The target was eL27, a protein of the large ribosomal subunit in therian mammals. The site drew together its basic N-terminal segment, a stretch of strand and loop in the middle of the chain, and the aromatic-rich C-terminal tail.

Target sequence: MGKFMKPGKVALVLAGHYSGGKAIIMKNIDDGTSDRPYSHSLVAGIDCYPRKAIAAMGKKKIAKRSKIKSFVTVYNYNHLMPTRYSVDIPLNKTVISKDVFRDPALKRKARREVKVKFEERYKTGKNKWFFQKLWF

Starting antibody Fv: VH: EVQLVESGGGLVQPGGSLRLSCAASGFSISSYDLSWVRQAPGKGLEWVSLIEKENGATYYADSVKGRFTISRDNSKNTLYLQMNSLRAEDTAVYYCARDEVTDDYAFSDVWGQGTLVTVSS VL: DIQMTQSPSSLSASVGDRVTITCQASQDISSPLNWYQQKPGKAPKLLIYDASSLYTGVPSRFSGSGSGTDFTFTISSLQPEDIATYYCQQSLTTRSTFGQGTKVEIK

Computed backbone of the complex, before any changes:
Amino acid sequence: MGKFMKPGKVALVLAGHYSGGKAIIMKNIDDGTSDRPYSHSLVAGIDCYPRKAIAAMGKKKIAKRSKIKSFVTVYNYNHLMPTRYSVDIPLNKTVISKDVFRDPALKRKARREVKVKFEERYKTGKNKWFFQKLWF
Amino acid sequence: EVQLVESGGGLVQPGGSLRLSCAASGFSISSYDLSWVRQAPGKGLEWVSLIEKENGATYYADSVKGRFTISRDNSKNTLYLQMNSLRAEDTAVYYCARDEVTDDYAFSDVWGQGTLVTVSS
Amino acid sequence: DIQMTQSPSSLSASVGDRVTITCQASQDISSPLNWYQQKPGKAPKLLIYDASSLYTGVPSRFSGSGSGTDFTFTISSLQPEDIATYYCQQSLTTRSTFGQGTKVEIK
């Protein structure tokens, strides 16, 4: 059907637990695998979005409102709606890979890597749209 | 001067094919997303297809998917739309547009004049 | 796909009138919403992007507002050269969609 989404592209999640959320494409598996014989994507996304903070709030309240809960999972291409937007958040591809699903400890490490990078980027004020929750 | 000029429109029978061209001047098409938007006579604007800058990812409206192919030739600074298996409902003026895309918003700031495609027996 | 519904489909107003056009998205799109003007026989022309930002060279009588699902386009004082059809477009997703258009005429 043409070239698929480049890593770094933001997609909307259309199905599953994280439906309504935004995710970044990490890797595409266009031809499928023996256990997933369809096109699918490894994604890293936001589960719990940060809340708005204002300069009048104290440091402790701002820090609490800036917390992000992340996820790492795989979706069928049909469960993702590509957006026009990409982010250049530097996620470590050796940590965030399909291999993490074989080991709960690796999966926790991957989610932590995503969380740390997302929170770092959020604090800069860049990519504001990515960190805003869409209401379905 | 930044400009897009479409060509290749014309009269074609149902089931036929046409290739539209969109020649760009004053900017490099490799630096922008590029889109095709059509407008049937007396009707509104309908997005048709998009090709993204750099890696060339392509997207299509459901009404044309499988029949139309968007492509570009960066060396000729030209965008193309190959239209196959044409139907009467494909009759429209076809515009190409240059899309500006940032982290937070996207819009079409440069449009061609349009080229008419008529699909009729 | 995300559907965009404009209201009204047409309107007629006098020179100097305030004109308001609305656009509703079928789901929350945040703020990436654009407004285009199209005069008969011409290509569309960008007026407003990202809901409320005025494109370069566009007169200040044009404005936009809204976020989420409900968006408004306003001409503060209608001029004869503003006779045109106006379209909203969501640009959140790659499969961008336009409203059906609003035709603006002078009485």

Binder residues carry the prefix H: or L: and are numbered sequentially along each chain; unprefixed residues belong to the target. All structures and binding outcomes here were predicted in silico, not measured. Each mutant was built on the parent, the best design up to that point.

In the starting model, H:D33 and H:D99 formed salt bridges with R84, while H:E52 paired with K9 and H:E54 with K6. CDR-L3 ran alongside M81 to Y85, making backbone hydrogen bonds, and L:D28 reached the tail at L134 and W135.

Once H:N55I/L:P32R was made, the binder was predicted to grip the target more tightly than the starting design. H:I55 gave up the asparagine's backbone hydrogen bond to K3, but stayed against K6 and added F4. L:R32 kept the contact with Y85 and extended to W129, as suits a long side chain that can lie across aromatic rings. These additions apparently outweighed the loss of the H:V101 contact and H:A106 hydrogen bond with Y85, though neither edit could be credited alone. This mutant became the parent.

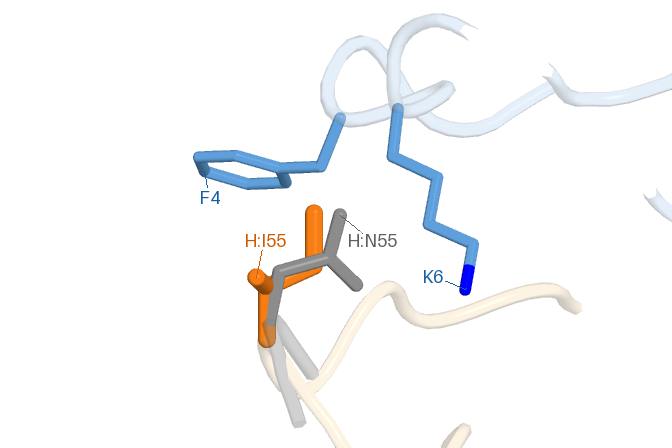
H:N55I beside F4 and K6, with the old side chain in gray, the new one in orange and target residues in blue. Here and below, any dashes link polar atoms that lie close in one sampled model; the text follows the consensus of the predictions, so the two can differ.

Relative to the parent, H:D99R/L:D28F/L:S91Q/L:T93Q seemed to strongly disfavor complex formation. The model found no reliable placement, so only the old contacts could be read. H:D99 had been paired with R84, and arginine there would replace attraction with repulsion. L:D28's hydrogen bond to the W135 backbone, L:S91's to Y85 and L:T93's contact with M81 were also at stake. The charge reversal was an obvious suspect, but was never tested alone.

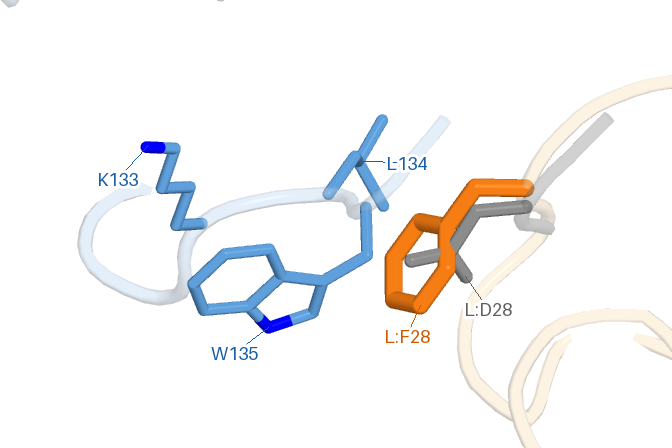
L:D28F laid onto the parent's pose, near K133, L134 and W135.

With H:A57I, the complex was predicted to form far less readily. The alanine had only grazed F4, yet this single replacement left the docking uncertain. Most likely the position had too little room for a larger, β-branched side chain.

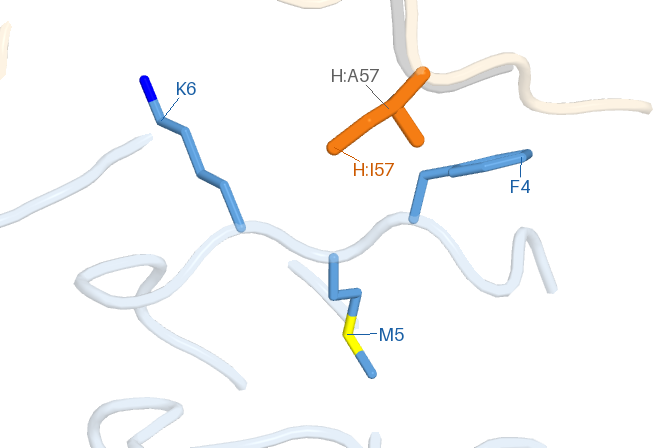
H:A57I laid onto the parent's pose, near F4, M5 and K6.

Judged against the parent, H:T58S/L:S30D conferred essentially no change in predicted binding. H:S58 brushed G2 and K3 where threonine had brushed G2, and L:D30 settled against W129 where serine had skimmed L134. Both positions looked peripheral enough to accept small polar replacements, and the parent was kept.

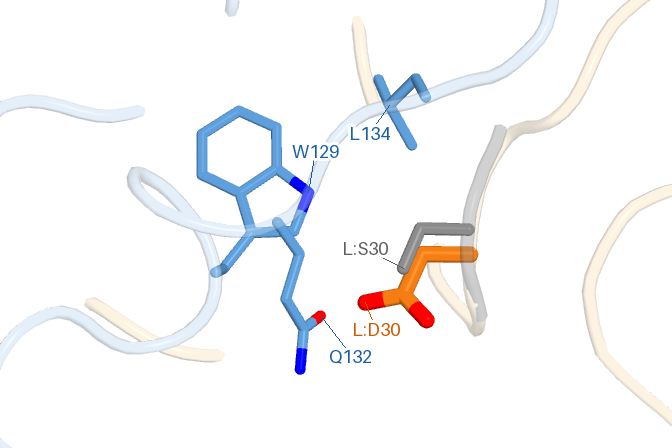
L:S30D with W129, Q132 and L134.

Under H:L50F/L:R95N, the modelled interaction was about as favorable as before. Phenylalanine lay against R84 just as leucine had, and L:N95 lost only a marginal approach to M1. Elsewhere, H:V101 gained contact with R84 as H:D99 lost its packing there, and H:D103 hydrogen-bonded to N127. The changes apparently balanced out, and neither edit was carried forward.

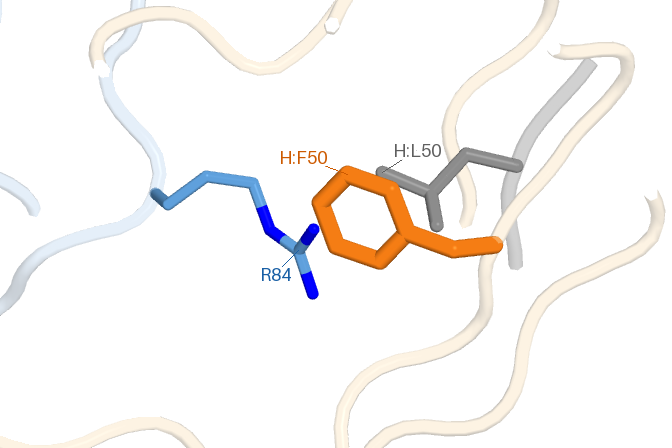
H:L50F beside R84.

Once H:I55M/H:A57V/H:Y105V/L:R32G was made, the binder was expected to hold the target far more loosely. No dependable complex emerged. Glycine removed the side chain that had spanned Y85 and W129, methionine altered the residue facing F4 and K6, and H:Y105 lost a ring that had lightly touched Y85. Valine at H:57 also repeated the β-branching of the earlier isoleucine, so several explanations were plausible.

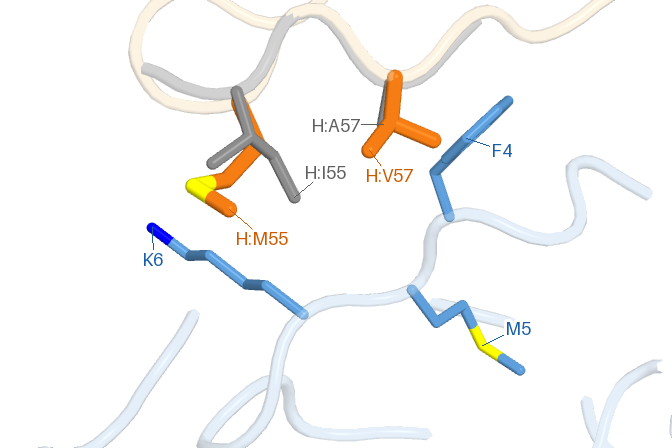
H:I55M and H:A57V laid onto the parent's pose, near F4, M5 and K6.

Compared with the parent, L:L92Y appeared to strongly disfavor the complex. The leucine had nestled against L12 and T83 while its backbone hydrogen-bonded to that of R84. With tyrosine, the model could not settle on a binding mode. The longer, rigid ring probably did not fit without displacing that backbone pairing.

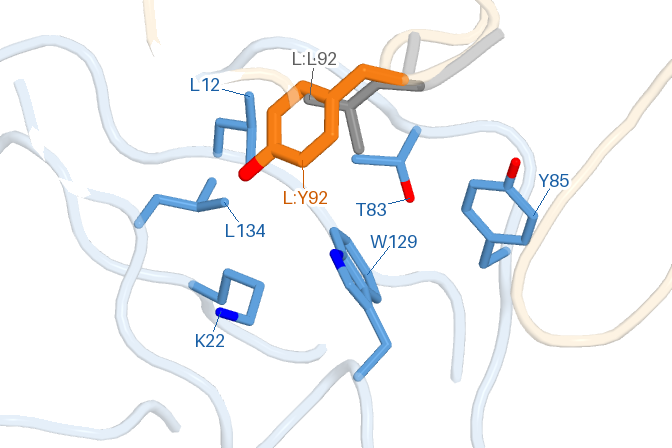
L:L92Y laid onto the parent's pose, among L12, K22, T83, Y85, W129 and L134.

With L:T93F, the complex was predicted to form more readily. Threonine had reached only M81, whereas phenylalanine covered L12, M81 and T83. H:V101 also gained contact with R84, while L:I2 lost its contact with M81. The ring presumably buried a largely nonpolar patch that threonine was too small to cover, so adjacent CDR-L3 positions responded oppositely to an aromatic residue. This mutant became the parent.

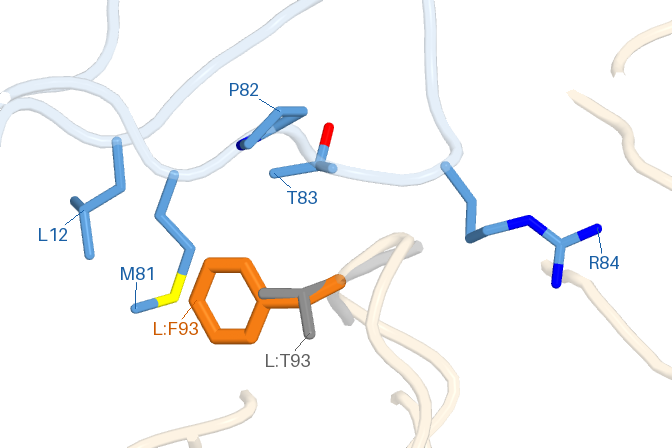
L:T93F with L12 and the stretch from M81 to R84.

Against this parent, H:Y105P conferred diminished predicted binding. The tyrosine had made only a glancing contact with Y85, and proline made no consistent one. The larger effects were indirect: H:V101 left R84, H:A106 left Y85, and L:S91 lost its hydrogen bond to Y85. A new H:Y60 contact with M1 and an L:R32 hydrogen bond to Y85 did not compensate. The tyrosine may have supported the shape of CDR-H3, which proline's constrained backbone could disturb further.

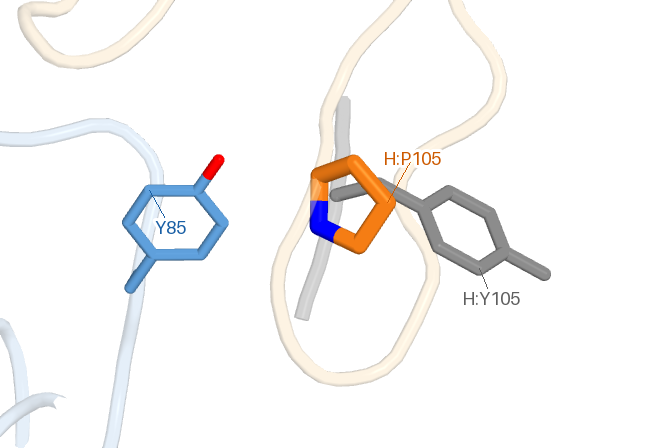
H:Y105P beside Y85.

Under H:D103E/H:Y105L, the computed interaction was disfavored. The aspartate had loosely approached Y85, S86 and N127; the longer glutamate hydrogen-bonded to N127 but also came close to the like-charged D88. H:L105 grazed Y85 much as tyrosine had. Charge repulsion or loss of the ring could have accounted for the decline, and the pair did not separate them.

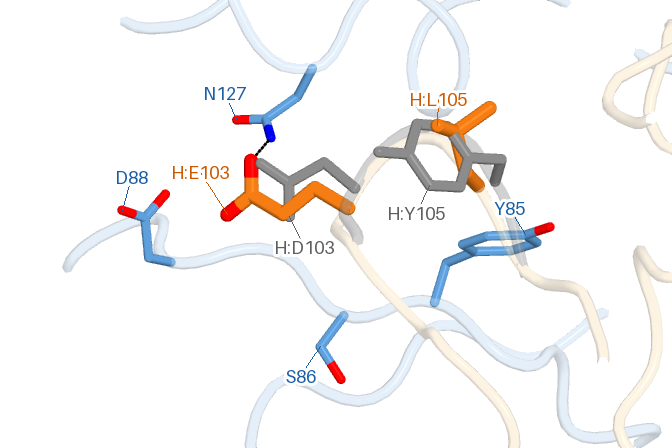
H:D103E and H:Y105L with Y85, S86, D88 and N127.

Once H:E52Y/L:D28L was made, the predicted grip was much looser than the parent's. H:Y52 rested against K9 and hydrogen-bonded to the T83 backbone, but the salt bridge to K9 was gone. L:L28 still touched L134 and W135 but could not hydrogen-bond to the W135 backbone. Each edit removed a carboxylate facing a basic protein, and the remaining contacts seemed a poor substitute.

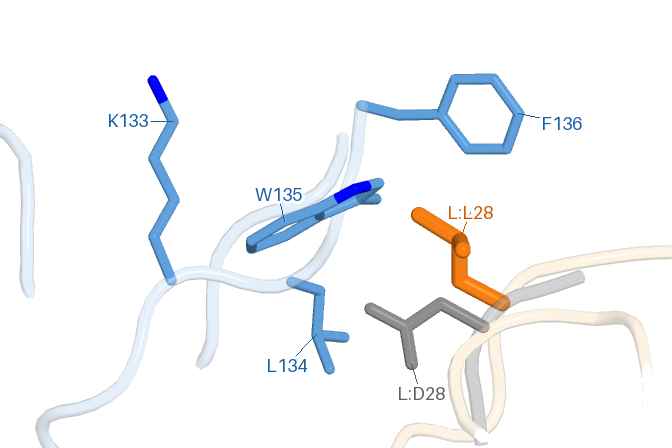
L:D28L beside the tail residues K133 to F136.

Relative to the parent, H:T58I/L:S30Y/L:F93P/L:T94K seemed to strongly disfavor complex formation. There was no trustworthy structure to inspect. The first two edits enlarged residues at the rim, while proline removed the ring covering L12, M81 and T83. Lysine at L:94 introduced a positive charge near R84, at a position hydrogen-bonded to the P82 backbone. The two CDR-L3 edits were the likelier causes, though neither was isolated.

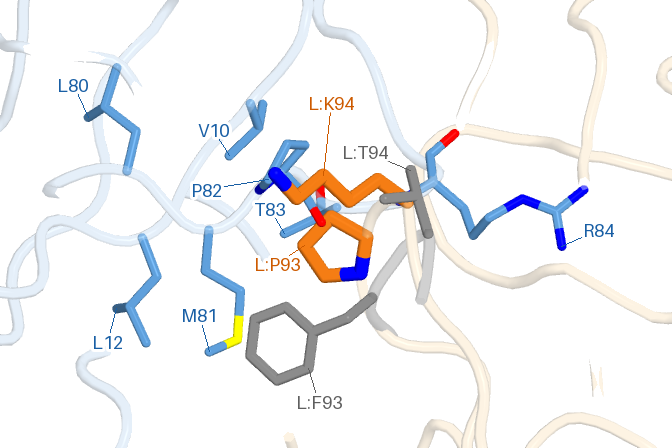
L:F93P and L:T94K laid onto the parent's pose, near V10, L12 and L80 to R84.

With H:E54A/L:D28E/L:S30R/L:F93A, the complex was expected to form much less readily. L:A93 retained only M81, which L:I2 touched again. H:A54 lost the salt bridge to K6, and L:E28 shifted to L134 and F136 without the W135 hydrogen bond, so keeping the charge did not preserve that interaction. L:R30 gained contacts with W129, Q132 and L134, including a hydrogen bond to Q132, but these evidently did not offset the losses.

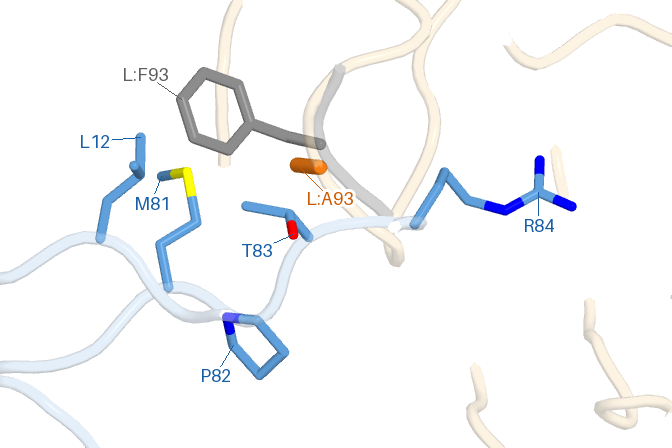
L:F93A with L12 and the stretch from M81 to R84.

Judged against the parent, H:E54D/H:I55W/H:D103E/L:T94V conferred improved predicted binding. H:D54 lost the K6 salt bridge, which was therefore dispensable in this setting. H:W55 exchanged contacts with F4 and K6 for a backbone hydrogen bond to K3, while H:Y59 gained contact with M5 and H:V101 left R84. H:E103 again bonded to N127, now with H:Y105 intact and no close approach to D88 apparent. L:V94 lost threonine's extra hydrogen bond to P82 but kept the backbone pairing and the contacts with P82, T83 and R84, as might be expected of a nonpolar residue of the same shape. The contacts did not single out a cause for the gain, and all four edits were kept.

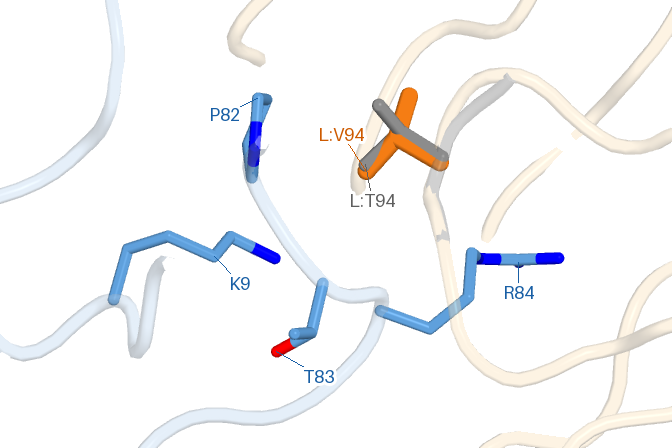
L:T94V with K9, P82, T83 and R84.

That mutant was the best overall. It differed from the start by H:E54D/H:N55W/H:D103E/L:P32R/L:T93F/L:T94V, was predicted to bind far better, and had a confidently modelled interface.

Final sequence: VH: EVQLVESGGGLVQPGGSLRLSCAASGFSISSYDLSWVRQAPGKGLEWVSLIEKDWGATYYADSVKGRFTISRDNSKNTLYLQMNSLRAEDTAVYYCARDEVTEDYAFSDVWGQGTLVTVSS VL: DIQMTQSPSSLSASVGDRVTITCQASQDISSRLNWYQQKPGKAPKLLIYDASSLYTGVPSRFSGSGSGTDFTFTISSLQPEDIATYYCQQSLFVRSTFGQGTKVEIK

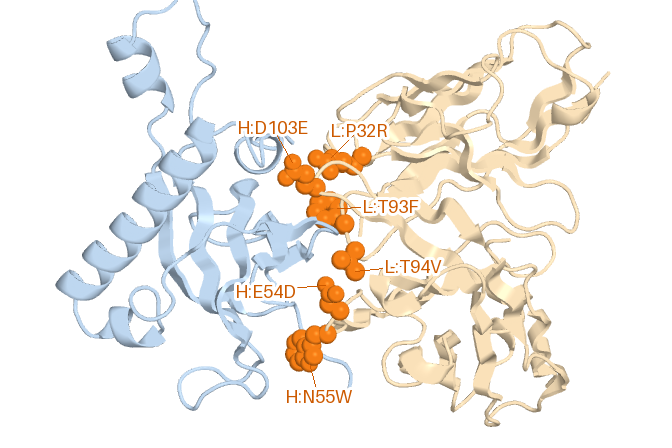
The whole final complex, with the target in pale blue, the binder in pale orange and side chains that differ from the start as orange spheres.

Overall, the predictions favored a binder centered on the target's M81 to Y85 stretch, with CDR-L3 paired to the backbone of P82 and R84. They favored leucine at L:92, a small β-branched residue at L:94, and phenylalanine at L:93 over L12, M81 and T83, the only gain traced to a single edit. Acidic side chains at H:33 and H:99 met R84, one at H:52 met K9, and aspartate at L:28 bonded to the W135 backbone. The best model also had arginine at L:32 across Y85 and W129, tryptophan at H:55 by the N-terminal segment and glutamate at H:103 reaching N127, though these arrived only in combinations.

The predictions argued most directly against β-branched bulk at H:57, tyrosine at L:92 and proline at H:105. With less certainty, they discouraged any other replacement of H:Y105, placing positive charge near R84, removing the L:93 ring, or trading the polar interactions of H:E52 and L:D28 for extra packing.